Biochemist: The target is a prohead protease, with this sequence: MNIKQIVNDTLSNDEQLTNLIGQNKIWFIKAPATENPFITFFIYDEYGKLYTDDIEEKTEYKVQVDIWSETDYTEIEERVVEVMENNNFTRASAQDFYEDDSNIYHKVLRYNYIKERGR

The starting minibinder has this sequence: DEVFEDREFSVDELVELIYEELKKEGVDVSKDEVRRLVERVLNRYGFPGDYYSYDIFLFVYFTILIIVKKR

Structural biologist: Every structure and outcome here comes from prediction, and none from measurement.

Biochemist: The first trial makes the binder edits D55Q and L58M. What happens?

Structural biologist: D55 and L58, in the binder's third helix, both rest against target I29. With the pair of edits, predicted affinity rises. Q55 spreads across target F28, I29, F42 and I43 and hydrogen-bonds to the I43 backbone, while M58 reaches target K30 as well as I29. A longer, neutral amide probably suits this greasy patch better than aspartate, though the credit cannot be divided. Both edits enter the parent sequence, the best design so far.

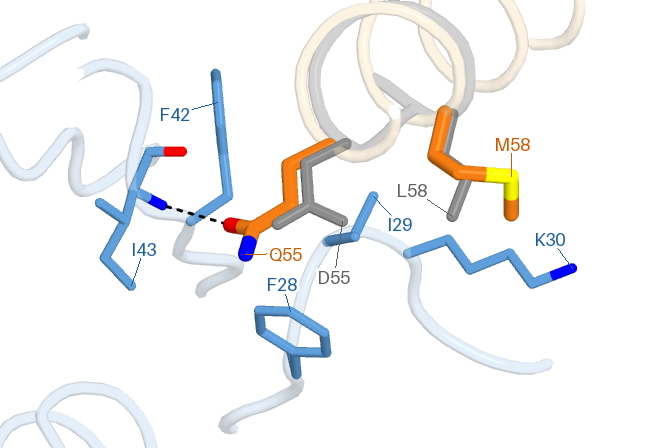
D55Q and L58M near target F28, I29, K30, F42 and I43, with old side chains gray, new ones orange and target residues blue. Throughout, dashed lines are the polar contacts of just the one model drawn; the text counts only contacts that most of the models share.

Biochemist: What about R44Q, in the second helix?

Structural biologist: Binder R44 lies against target F97 and forms a salt bridge with target E99. The variant is a poorer predicted binder. Glutamine keeps the F97 contact and hydrogen-bonds to E99, but a neutral partner probably holds that carboxylate less well than a positive one. R44 stays.

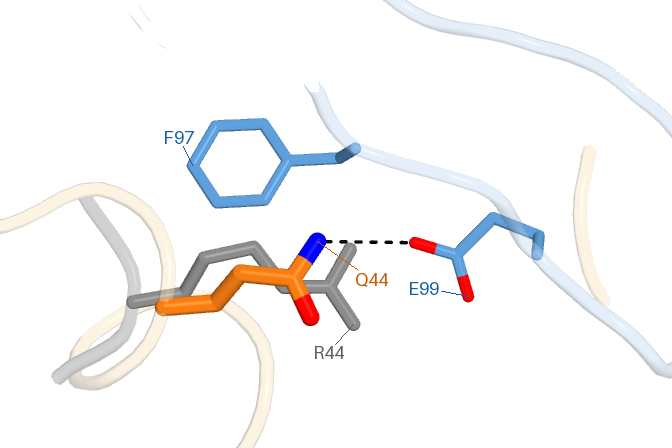
R44Q beside target F97 and E99.

Biochemist: How does K69Y fare?

Structural biologist: K69, at the end of the third helix, only grazes target S102. Predicted affinity increases, although the tyrosine has no stable contact with the target. Nearby, binder T63 now meets target W68 as binder F62 leaves it, and binder I66 gains target F38 and I104. The benefit may come indirectly from how the helix settles, but the contacts do not reveal why tyrosine causes that. K69Y joins the parent sequence.

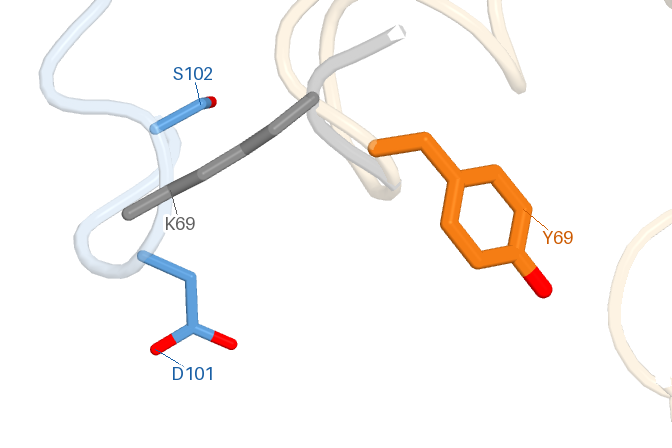
K69Y with target D101 and S102.

Biochemist: And if R44Q is made on this updated parent sequence?

Structural biologist: The arginine still touches target F97 and pairs with target E99. Once again, predicted affinity falls. A hydrogen bond replaces the salt bridge as before, suggesting that the charge matters with either residue at binder position 69. The edit is dropped.

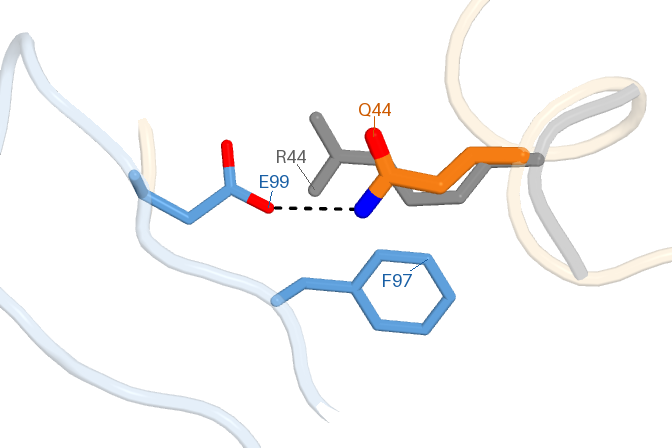
R44Q in the binder carrying Y69, beside target F97 and E99.

Biochemist: What does I67R do?

Structural biologist: I67, in the third helix, leans on target E99 and has a backbone hydrogen bond with target S102. Predicted affinity decreases sharply, so I67 is kept. The arginine forms a salt bridge with E99 and touches target W68, as does binder F62, but the bond to S102 disappears. Since E99 already pairs with binder R44, another long, charged side chain may add too little to repay the disturbance.

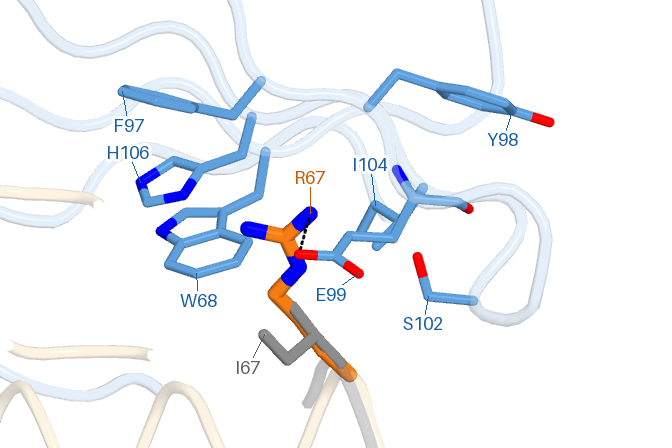
I67R among target residues including W68, E99 and S102.

Biochemist: Suppose R44Q is combined with I66V?

Structural biologist: Binder R44 has its salt bridge to target E99, and I66, in the third helix, nestles among target F38, W68 and I104. This is a much poorer predicted binder, and neither edit is retained. The salt bridge again becomes a hydrogen bond, V66 reaches only W68, and binder P48 loses target Y44 and D45. The drop exceeds that of R44Q alone, which suggests that the shorter valine adds a cost by underfilling its hydrophobic site.

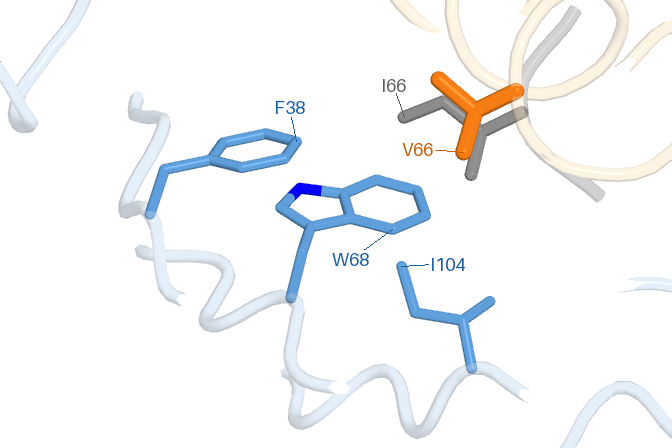
I66V with target F38, W68 and I104.

Biochemist: How about R44F together with I67L?

Structural biologist: Both original residues contact target E99, and I67 also has the backbone bond with target S102. Predicted affinity falls steeply. F44 still meets target F97 but cannot form a salt bridge. L67 touches target W68, E99 and I104 yet loses the S102 bond, and binder Q55 no longer nestles against target I43. The added hydrophobic contact apparently cannot replace the polar links, though either edit could be responsible. The parent sequence stands.

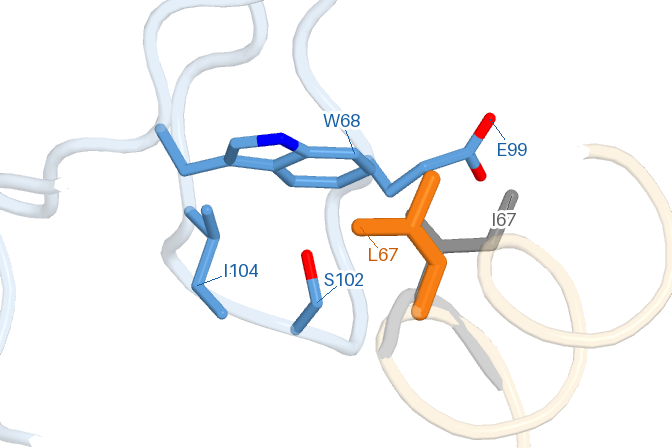
I67L with target W68, E99, S102 and I104.

Biochemist: What comes of F47I with F62Q?

Structural biologist: F47, in the loop before the third helix, sits on target F42 and Y44. F62, within that helix, covers target K30, A31 and F38. The result is a far poorer predicted binder. I47 merely brushes target R110, and Q62 retains only K30. Binder G46 also loses its backbone bond to R110, and binder P48 leaves target Y44 and D45. The broad rings probably help seat the binder, but their separate contributions are unknown. Both phenylalanines remain.

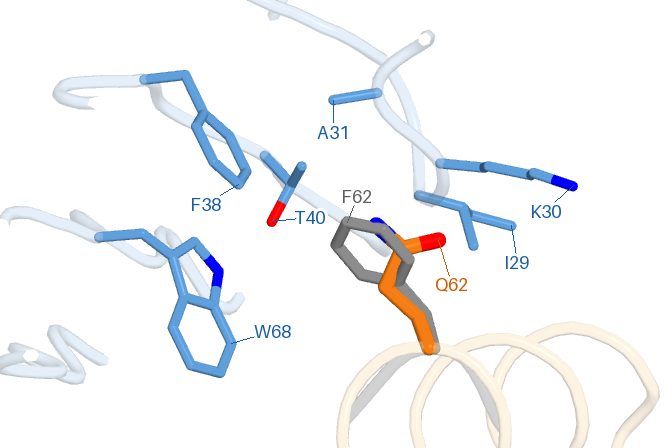
F62Q among target residues including K30, A31 and F38.

Biochemist: What is the effect of S53N?

Structural biologist: S53 lies in the same binder loop, with no lasting target contact. Predicted affinity is essentially unchanged. The asparagine skims target I43, Y44 and D45, while binder M58 loses target K30. These differences seem too marginal to matter, and the parent sequence keeps serine.

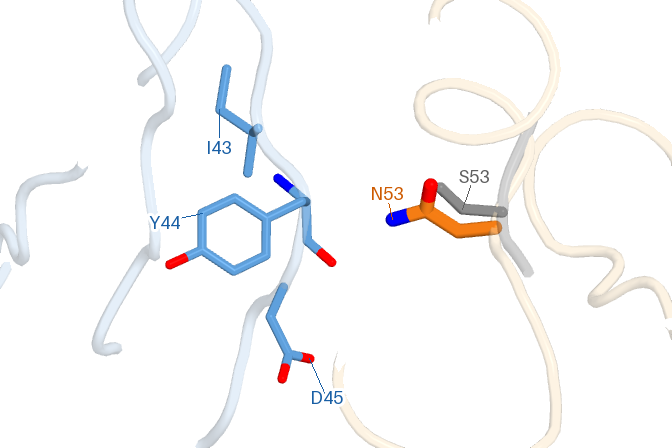
S53N near target I43, Y44 and D45.

Biochemist: And K70H?

Structural biologist: K70, just past the third helix, hydrogen-bonds to the backbone of target D101 and touches target S102. There is a large decrease in predicted affinity. Histidine keeps the S102 contact without the hydrogen bond, and binder I66 slips off target F38. Lysine's reach and positive charge probably suit this acidic target loop better than a short, mostly neutral ring, and K70 is retained.

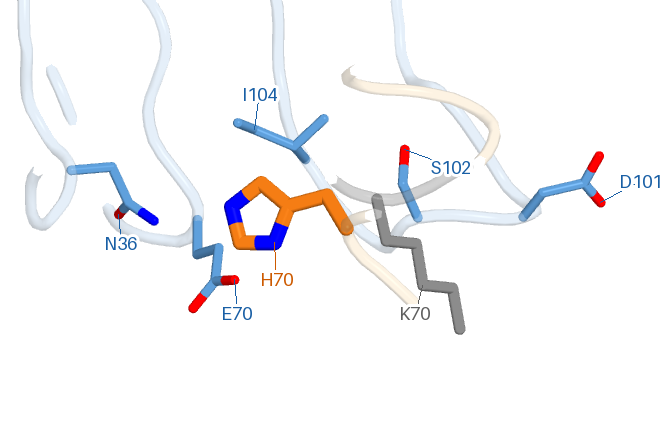
K70H with target residues including D101, S102 and I104.

Biochemist: What happens with R44L?

Structural biologist: This replaces the arginine that contacts target F97 and E99, and it gives a much poorer predicted binder. Leucine still lies against F97 but offers E99 nothing, and new contacts from binder F62 and I67 to target W68 do not compensate. The series suggests that E99 favors a positive partner, makes do with glutamine's hydrogen bond, and is poorly served by a nonpolar neighbor. The trial containing R44F fits that reading. Arginine stays.

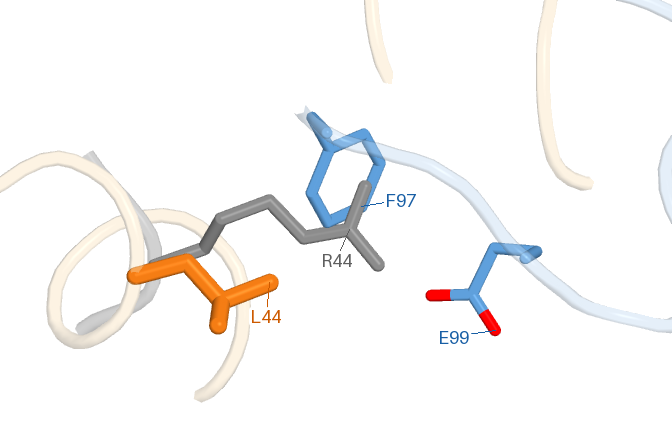
R44L beside target F97 and E99.

Biochemist: How do L65F and I66V fare together?

Structural biologist: In the third helix, L65 makes no consistent target contact, whereas I66 touches target F38, W68 and I104. Predicted affinity falls a long way, and both edits are discarded. F65 does not engage the target either, and V66 again holds only W68. Both trials with valine point toward a need for isoleucine's extra bulk, although I66V is not isolated and F65 could have its own cost.

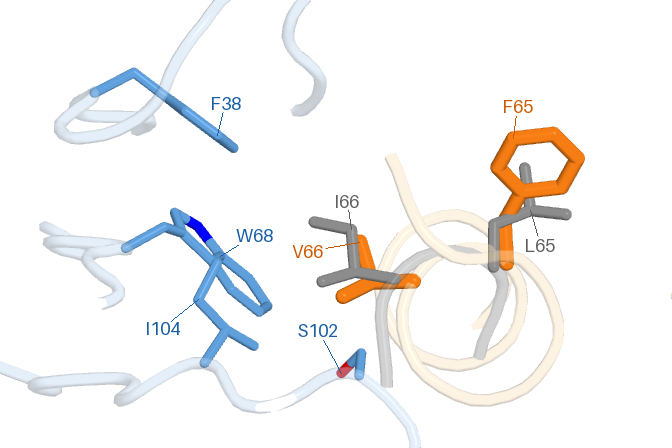
L65F and I66V with target F38, W68, S102 and I104.

Biochemist: What about Q55R?

Structural biologist: Binder Q55 lies across target F28, I29, F42 and I43, bonding to the I43 backbone. Predicted affinity decreases. Arginine preserves the hydrogen bond and the F28 and I29 contacts, but gives up the close fit against F42 and I43. Together with the starting aspartate, this hints that the patch prefers a neutral, medium-length side chain. Glutamine is kept.

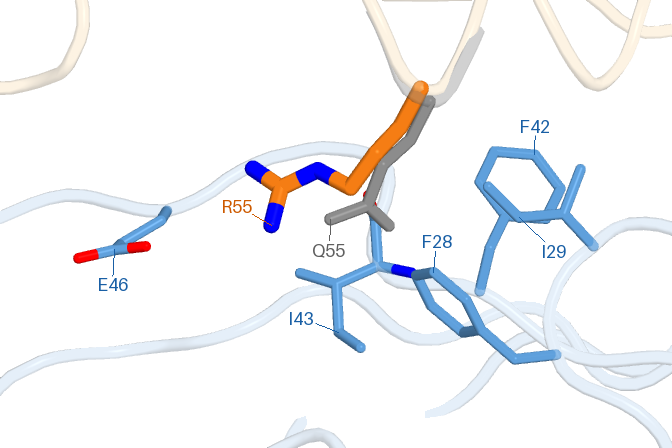
Q55R among target residues including F28, I29, F42 and I43.

Biochemist: And Q55F paired with F59I?

Structural biologist: Q55 holds that same patch, while F59, a helical turn along, contacts target F42 and H106. The pair makes a far poorer predicted binder. The whole binder shifts, with F55 moving to target Y44 and I59 keeping only F42. Binder G46 and P48 lose their hold as well. Phenylalanine's side chain cannot make glutamine's hydrogen bond, and isoleucine spans less than a ring, so either edit might unseat the helix. Neither is carried forward.

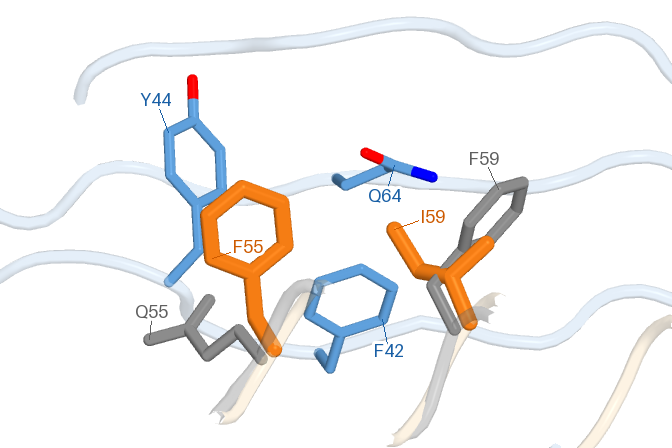
Q55F and F59I near target F42, Y44 and Q64, with the old binder laid onto the new pose.

Biochemist: What does I56W do?

Structural biologist: I56, early in the third helix, rests on target Y44. Predicted affinity falls markedly. Tryptophan touches target F42 and Y44 and hydrogen-bonds to the Y44 backbone, but the binder's loop pays for it: G46 loses target R110, F47 loses F42, and P48 loses Y44. The bulky ring probably crowds a surface that the loop already uses. I56 remains.

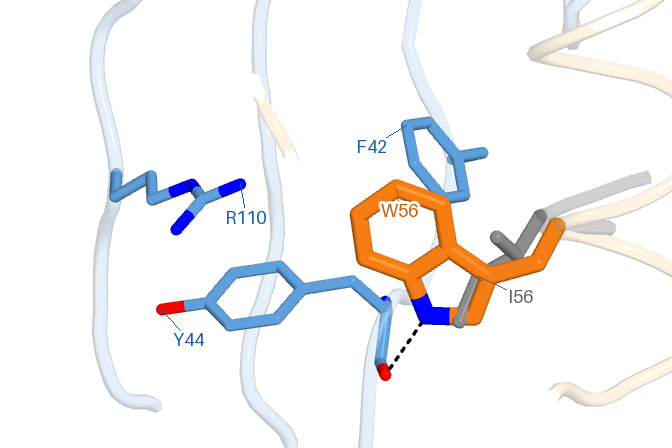
I56W with target F42, Y44 and R110.

Biochemist: How about I56A with I66T?

Structural biologist: These isoleucines lie toward opposite ends of the third helix, I56 on target Y44 and I66 among target F38, W68 and I104. Predicted affinity decreases greatly, and the edits are rejected. The binder cannot be placed reliably, so there are no new contacts to interpret. Shrinking one hydrophobic anchor while making another smaller and polar plausibly removes too much support.

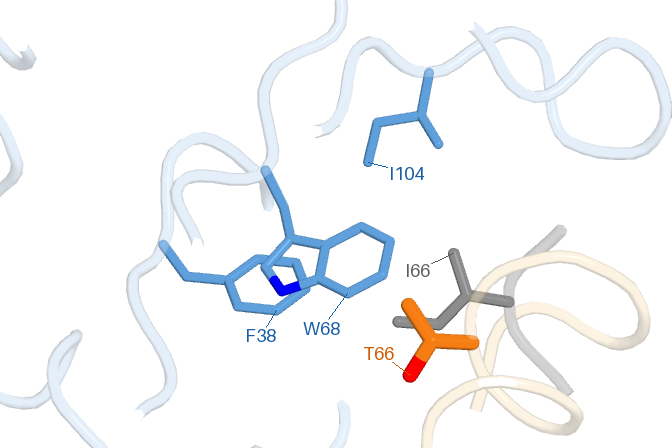
I66T with target F38, W68 and I104.

Biochemist: Which design is best overall?

Structural biologist: The one carrying D55Q, L58M and K69Y is a far better predicted binder than the start, with a confidently modelled interface. Its sequence is: DEVFEDREFSVDELVELIYEELKKEGVDVSKDEVRRLVERVLNRYGFPGDYYSYQIFMFVYFTILIIVYKR

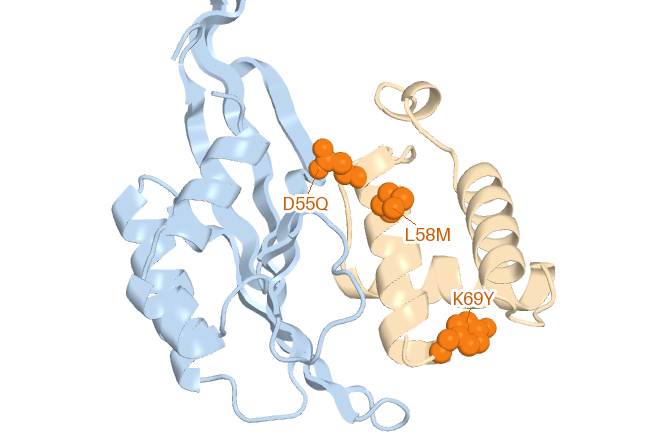
The final complex, with the target pale blue, the binder pale orange and side chains that differ from the start as orange spheres.

Biochemist: So what does this target want from a binder?

Structural biologist: The predictions favor well-fitted hydrophobic side chains across the target's strands, secured by polar links. On the binder, that means aromatic rings at F47, F59 and F62, and isoleucines at 56, 66 and 67. Binder Y45, which no trial alters, lies against target F97, H106 and V108, while G46 and P48 hold the adjoining loop to the target.

The favored polar residues are a positive R44 for target E99, a neutral Q55 for the target I43 backbone, and a long K70 for the target D101 backbone. M58 is favored in company with Q55, and Y69 seems to help indirectly.

The predictions disfavor removing the charge at binder position 44, shortening 66 or 70, placing arginine at 55 or 67, and crowding 56 with tryptophan. A new contact appears to be worth little when it displaces those that already seat the binder.